Changes to a minibinder against Immunity protein 50

Target, Immunity protein 50 (possibly a single domain of it): MNIIDQIQRNIFLEKIFPEGLDSNLLIGNLDLRLDGNLLVDIHTLQKPHIEIPKWGIWNKDYNVIVIKILCSGLSDMHITNWMGNKFSGVNFIYKNNRYIISSKEANSSVSITCSGLIFQECSTYIME

Starting binder, 82 residues: MKEVKEAIEILEAFLELYAKAVGKNPPLAKAIAKSFKATAKYARKALKKYPPNDPESRAAKEKIESFIQAMKMFGVDEKELN

In silico complex, binder last:
């Protein structure tokens, strides 16, 4: 499933990833709010389709794009061995009127279930 | 809601032009951003004439806000959009 199609306010994401987001992603920082919303940082190693002047030069000034998404109506979250979390195959599933974002490695897993996904912003950094 | 939908089409056109101009032709990018701002302001005002709980009105509002967010992400100064 192409997650970008499921994200509200996604026009910028469609422009930089017109063929969708590949599955080799990192589920990064999680900001769990008392109101039941979760801010999730999704990191991608994918080169944007178009140049974004304020980000500088791909593979010189940045090589990771961080997509901040608001997960509204959070209903379930499971995390095992957070410190083992790394870039891996991340799945996006729509089932029973819920979005499920999950990754699973041998001894590490993250699963997030919510009712809505809303694009907030992107940021960038350079990873060795 | 014809006028709101037409304004949304114009916002899309300006976004496409802005994406091509930014970083390559700063005076053109600035002019496009100014035109986008005027169109977005018109679209928001025109949308207020319609019931806010109507599904068509909510969809239009979300589309307008998504185009504004995209302009911000391409690098337009927030002052140029206000």
């Amino acid at each position: 499933m192409n997650i970008i199609d499921q994200i509200q306010r996604n026009i910028f994401l469609e422009k930089i990833f017109p063929e969708g987001l590949d599955s080799n992603l990192l589920i990064g920082n999680l900001d769990l709010r008392l109101d039941g919303n979760l801010l999730v940082d999704i990191h991608t190693l994918q080169k944007p389709h178009i140049e974004i002047p304020k980000w500088g030069i791909w593979n010189k000034d940045y090589n990771v794009i961080v997509i901040k998404i608001l997960c509204s109506g959070l209903s379930d979250m499971h995390i095992t061995n957070w410190m083992g979390n790394k870039f891996s195959g991340v799945n996006f599933i729509y089932k029973n009127n819920r979005y499920i974002i999950s990754s699973k490695e041998a001894n590490s897993s993250v699963s997030i279930t919510c009712s809505g996904l809303i694009f907030q912003e992107c940021s960038t950094y350079i990873m060795e | 809601m014809k006028e709101v939908k037409e304004a949304i089409e114009i916002l899309e056109a300006f976004l496409e032009l802005y994406a091509k101009a930014v970083g390559k032709n700063p005076p053109l990018a600035k002019a496009i951003a100014k035109s986008f701002k005027a169109t977005a302001k018109y679209a928001r005002k025109a949308l207020k004439k319609y019931p806010p709980n109507d599904p068509e009105s909510r969809a239009a509002k979300e589309k307008i806000e998504s185009f504004i967010q995209a302009m911000k992400m391409f690098g337009v100064d927030e002052k140029e959009l206000n």

No binder here has been made or assayed, so every structure and every effect on binding is a computed prediction.

The site on the target includes the helical residues I11, F12, K15, I16, P53 and K54, a strand from F119 to C122, and the loop residues Q8, R9, N10, I50 and I52. The starting binder meets it mainly with helix 3. Along that helix, E62, E65 and S66 face the target's R9, while F67, Q69, A70, M73 and F74 cover a largely nonpolar surface formed by the target's I11, F12, I50, I52 and F119. From helix 1, the binder's E16 makes a salt bridge with the target's K15, and its loop residue V22 rests on the target's P53. Each mutant is built on the running best, initially this design, and compared with it.

Mutant 1. M73->V ranks worse. Methionine at this helix 3 position lies across the target's F12, F119, E121 and C122. Valine keeps F12 and F119 but falls short of the other two, and the backbone hydrogen bond to the target's K54 now comes from residue 73 instead of K72. A short, β-branched side chain probably lacks the reach for this spot, and it is also less suited to a helix.

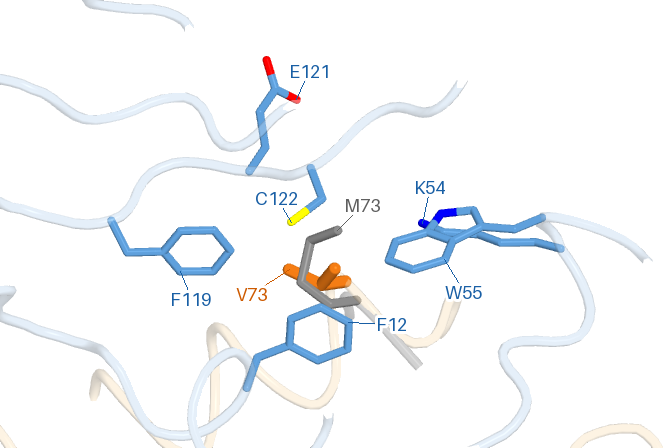
M73->V near the target's F12, F119, E121 and C122, with the old side chain gray, the new one orange and the target's residues blue. These views use one predicted model apiece and draw its polar contacts as dashes; the text counts only contacts that most of the models share.

Mutant 2. With Q69->I + K72->D + M73->Y, predicted binding is far weaker. These helix 3 residues had engaged the target's strand, F12 and K54, with Q69 hydrogen bonding to the backbone of Q120. The mutant cannot be placed on the target with confidence, so there are no new contacts to interpret, and no single change can be blamed.

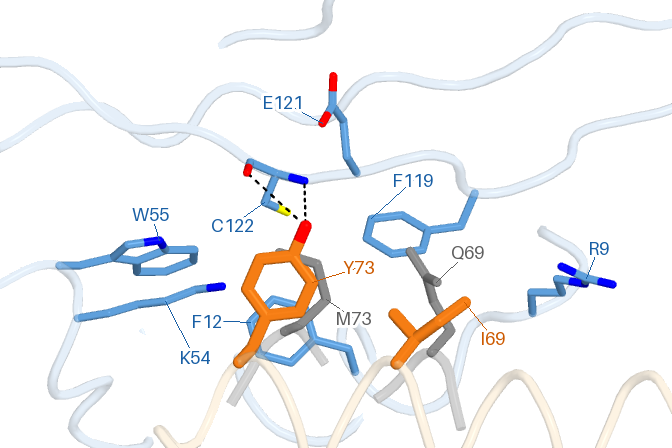
Q69->I and M73->Y, shown with the target's R9, F12, K54 and F119.

Mutant 3. A70->F ranks lower. The alanine sits in helix 3 directly against the target's I11 and F12. With phenylalanine there, the model finds no reliable binding arrangement. One plausible reading is that the helix lies too close to the target here to admit a ring.

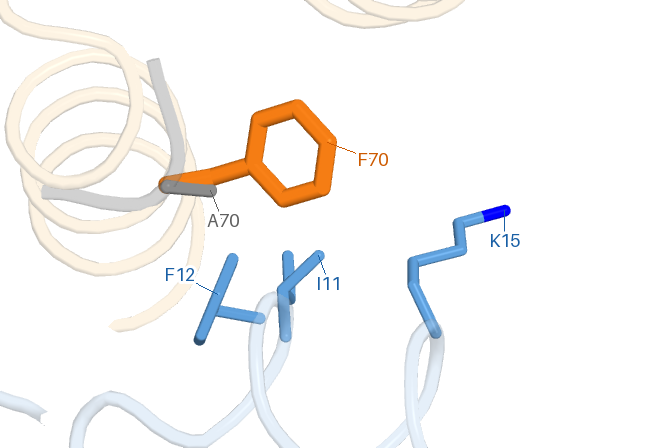
A70->F beside the target's I11, F12 and K15.

Mutant 4. E16->D is more likely to bind, by the model, and becomes the running best. Aspartate keeps the salt bridge from helix 1 to the target's K15. That lysine also gains a salt bridge with the binder's E12 and packing from the binder's L15, while S66 adds a hydrogen bond to the backbone of the target's R9. The shorter acid may let helix 1 settle closer around the lysine.

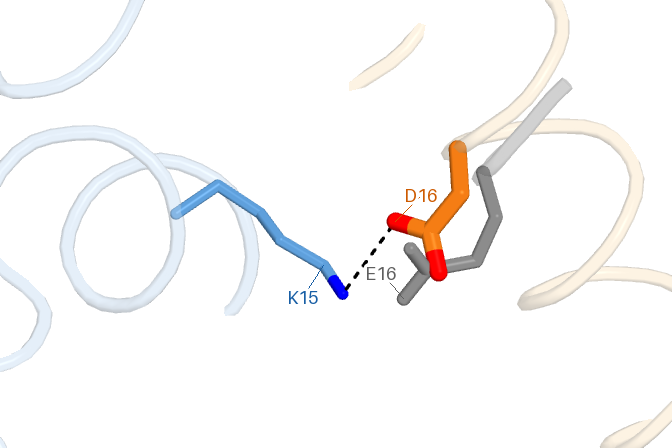
E16->D next to the target's K15.

Mutant 5. Q69->S + K72->G + M73->I ranks far lower. Glutamine had packed on the target's F119 and hydrogen bonded to the strand's backbone, whereas serine makes no lasting contact. Isoleucine, like valine earlier, touches the target's F12 and F119 but misses E121 and C122. Glycine preserves the backbone bond to the target's K54, though it may loosen helix 3. Any or all of these could contribute.

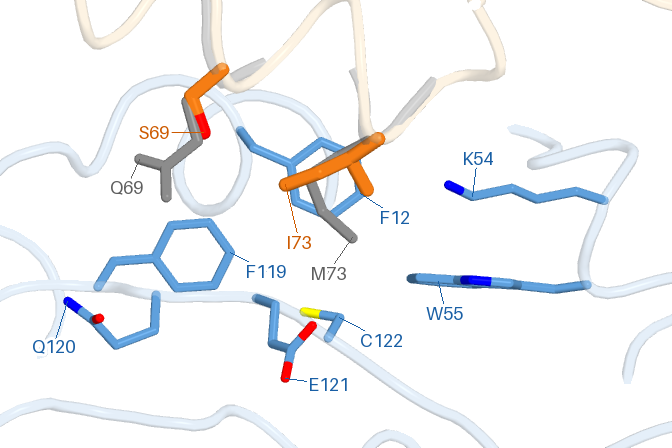
Q69->S and M73->I, with the target's F12 and F119 to C122.

Mutant 6. L15->P makes predicted binding much weaker. Proline still touches the target's K15, as leucine did, but the binder's E12 loses its salt bridge to that lysine. S66 and Q69 also lose hydrogen bonds to the backbone of the target's R9 and F119, respectively. Proline cannot donate a helical hydrogen bond, so it probably distorts helix 1 and disturbs the fit more widely.

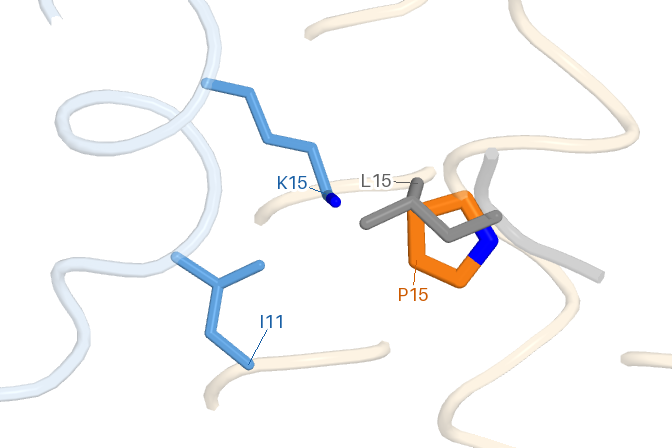
L15->P near the target's I11 and K15.

Mutant 7. The loop change V22->H ranks worse. Histidine rests on the target's P53 just as valine did, but the binder's K72 loses its backbone bond to the target's K54, and F74 comes off the target's K15. A compact nonpolar group may suit the proline better, although the local contact does not explain the result.

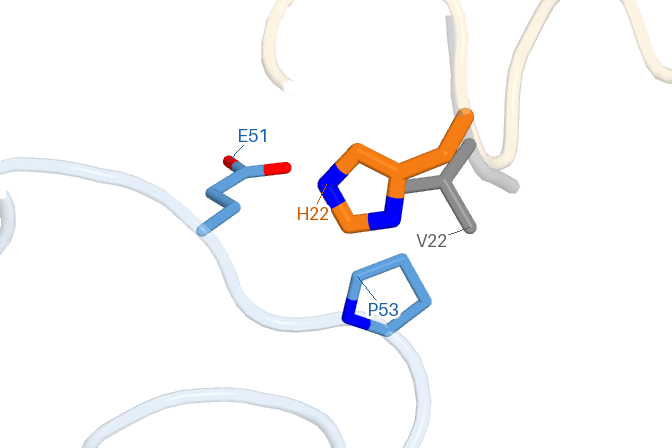
V22->H beside the target's E51 and P53.

Mutant 8. By the model, F74->H is less likely to bind. Phenylalanine in helix 3 packs among the target's F12, I50, I52 and the side chain of K15, and histidine retains only F12. The binder's L15, Q69 and K72 lose contacts too. The smaller, more polar ring appears to fill this hydrophobic patch poorly.

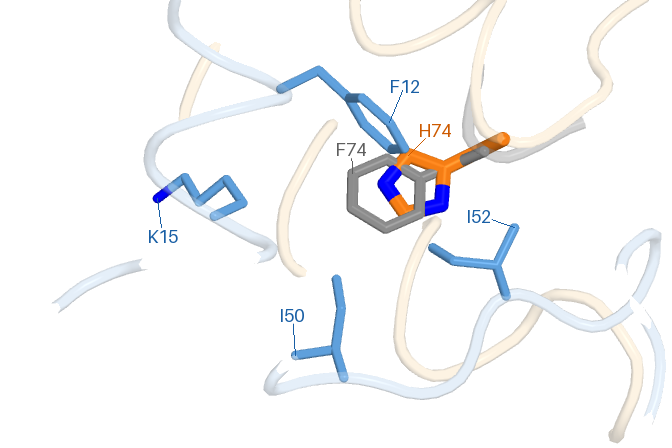
F74->H among the target's F12, K15, I50 and I52.

Mutant 9. Predicted binding is weaker with E12->K. The glutamate in helix 1 had paired with the target's K15, and lysine finds no stable partner. The hydrogen bonds from S66 to the target's R9 and from K72 to its K54 also disappear. Placing a positive charge near the target's lysine is the likely cost.

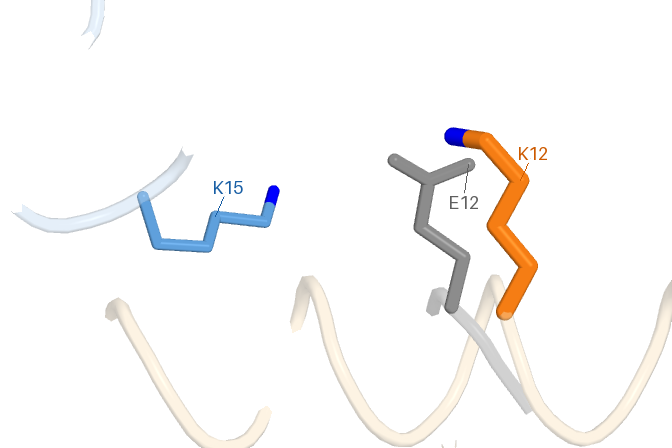
E12->K near the target's K15.

Mutant 10. D16->N + A70->G + F74->M ranks far worse. Asparagine trades the salt bridge with the target's K15 for a neutral hydrogen bond. Glycine only grazes the target's F12, where alanine had packed on both I11 and F12. Methionine holds the target's F12 and I50 but gives up K15 and I52. The binder's E12 salt bridge and some of the hydrogen bonds from S66 go as well. Each change thins a contact, and their shares cannot be separated.

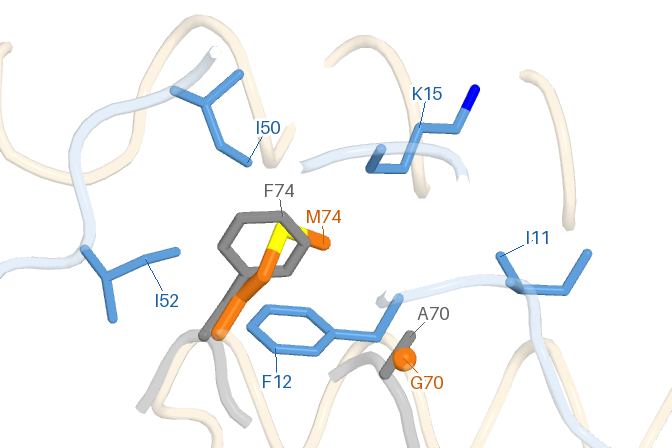
A70->G and F74->M, with the target's I11, F12, K15, I50 and I52.

Mutant 11. Q69->L ranks higher and is carried forward. Leucine gives up glutamine's hydrogen bonds to the backbone of the target's F119 and Q120 but still packs on F119. Elsewhere, the binder's F74 slips off the target's K15. The gain comes despite these losses, which suggests that a nonpolar, helix-friendly side chain against the F119 ring is worth more than the polar bonds.

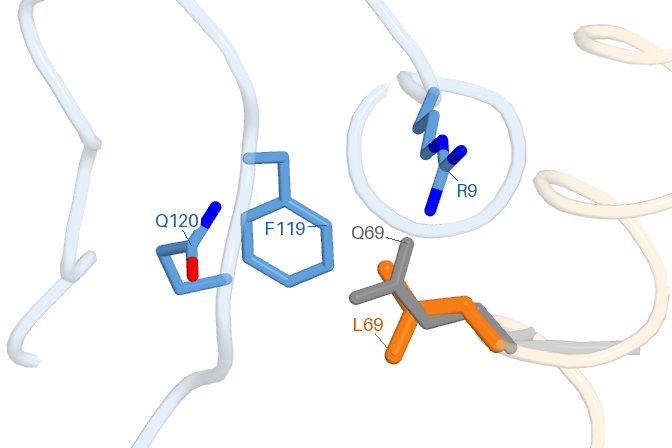
Q69->L beside the target's R9, F119 and Q120.

Mutant 12. M73->E gives stronger predicted binding and is the new running best. Glutamate keeps methionine's packing on the target's F12, F119 and E121, along with the backbone bond to K54. It replaces packing on the target's C122 with a hydrogen bond to that residue's backbone. It has the reach that valine and isoleucine lacked, and the new bond may outweigh the like charge of the target's nearby E121.

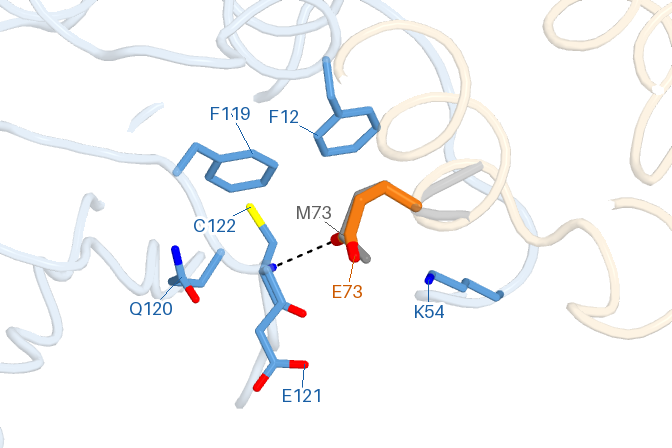
M73->E near the target's F12, K54, F119, E121 and C122.

Mutant 13. L69->F is much less likely to bind, by the model. The ring leaves the target's F119 and lies on R9 instead. That arginine loses its salt bridge with the binder's E62, its packing with E65 and its backbone bond with S66. Phenylalanine seems too bulky for leucine's place, and it probably disrupts the contacts around the arginine.

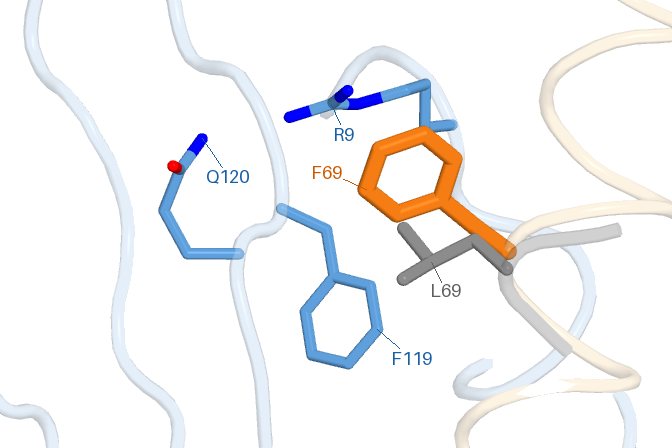
L69->F with the target's R9, F119 and Q120.

Mutant 14. K2->E + A19->I + A38->N ranks about the same, so the running best stands. Positions 2 in helix 1 and 38 in helix 2 stay clear of the target. Isoleucine at 19, also in helix 1, reaches the target's K15 and I50, which alanine did not. The binder's A70 gains the target's I11, and F74 gains its I16. The contacts do not show why this extra packing brings no net benefit.

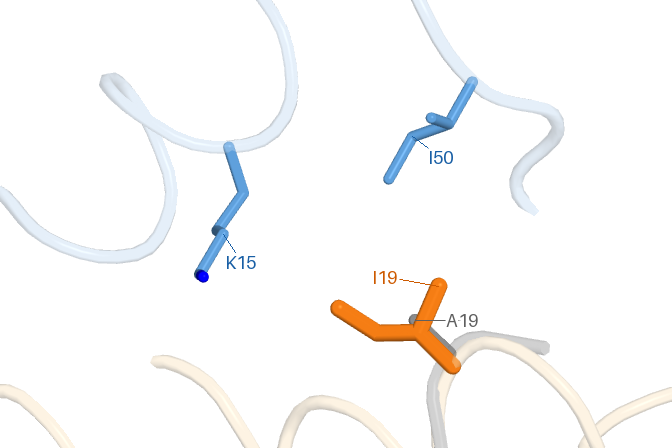
A19->I beside the target's K15 and I50.

Mutant 15. S66->W ranks much lower. Serine in helix 3 hydrogen bonds to the backbone of the target's R9, N10 and I11. Tryptophan still packs on R9 and I11 but makes none of those bonds. Helix 1 gains some packing, while the binder's E12 and E65 lose their contacts. A small hydroxyl apparently fits this stretch of backbone in a way that a large ring cannot.

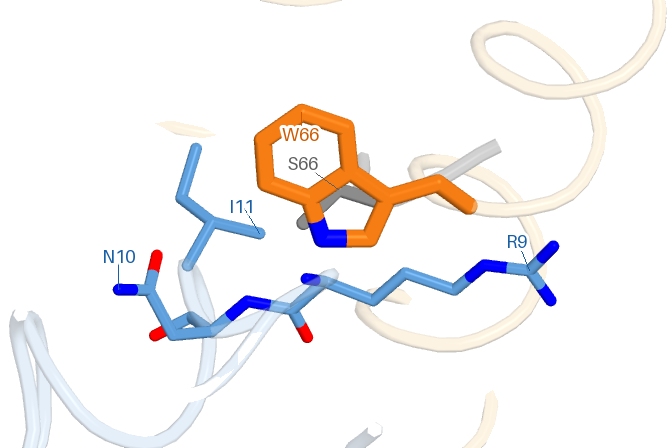
S66->W against the target's R9, N10 and I11.

Mutant 16. Predicted binding is stronger with A19->I + A33->I + F67->L, and all three changes are kept. I19 again packs on the target's K15 and I50. L67 takes over phenylalanine's contact with the target's I11, and I33 in helix 2 stays off the target. The binder's A70 regains the target's I11, while E12 loses its salt bridge. Since A19->I also appeared in mutant 14 without a net gain, it cannot be given the credit alone. The other changes may improve the fit at I11 or the binder's own packing.

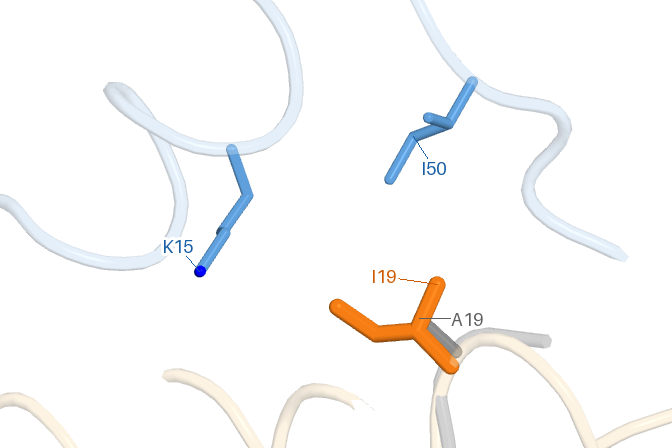
A19->I, shown with the target's K15 and I50.

Mutant 17. E9->K + R44->K + K79->H leaves predicted binding essentially unchanged and is not kept. These binder positions lie in helix 1, helix 2 and a loop. None holds a contact with the target before or after, which fits the neutral outcome.

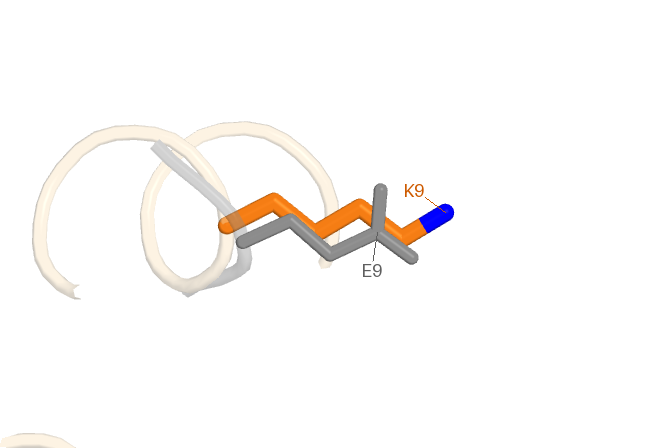
E9->K, with no target residue near enough to be drawn.

The best design overall is mutant 16, which carries E16->D + A19->I + A33->I + F67->L + Q69->L + M73->E. It ranks far better than the start, and its interface is predicted with confidence.

Final binder: MKEVKEAIEILEAFLDLYIKAVGKNPPLAKAIIKSFKATAKYARKALKKYPPNDPESRAAKEKIESLILAMKEFGVDEKELN

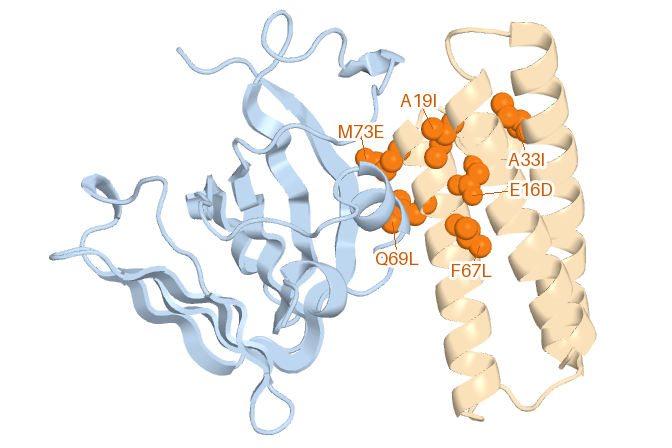
The whole final complex, with the target pale blue, the binder pale orange and the side chains that differ from the start as orange spheres.

The predictions favor a binder whose helix 3 lies close along the target's hydrophobic surface, with side chains matched to the space available. They favor serine at 66 for the backbone of the target's R9 to I11, leucine at 69 for F119, and alanine at 70 for I11 and F12. Position 73 does best with glutamate, which is long enough to hydrogen bond to the backbone of the target's C122. Position 74 does best with phenylalanine, set among the target's F12, K15, I16, I50 and I52. The binder's E62 and E65 flank the target's R9, and its K63 and L67 rest on I11, though none of these is changed in isolation.

Beyond helix 3, the predictions favor acidic residues near the target's K15, especially aspartate at binder position 16, and valine at 22 against the target's P53. Isoleucine at 19 adds packing on the target's K15 and I50, but its benefit is seen only together with I33 and L67. The predictions argue against aromatic rings at binder positions 66, 69 and 70, a short branched residue at 73, histidine at 22 or 74, lysine at 12, and proline within helix 1.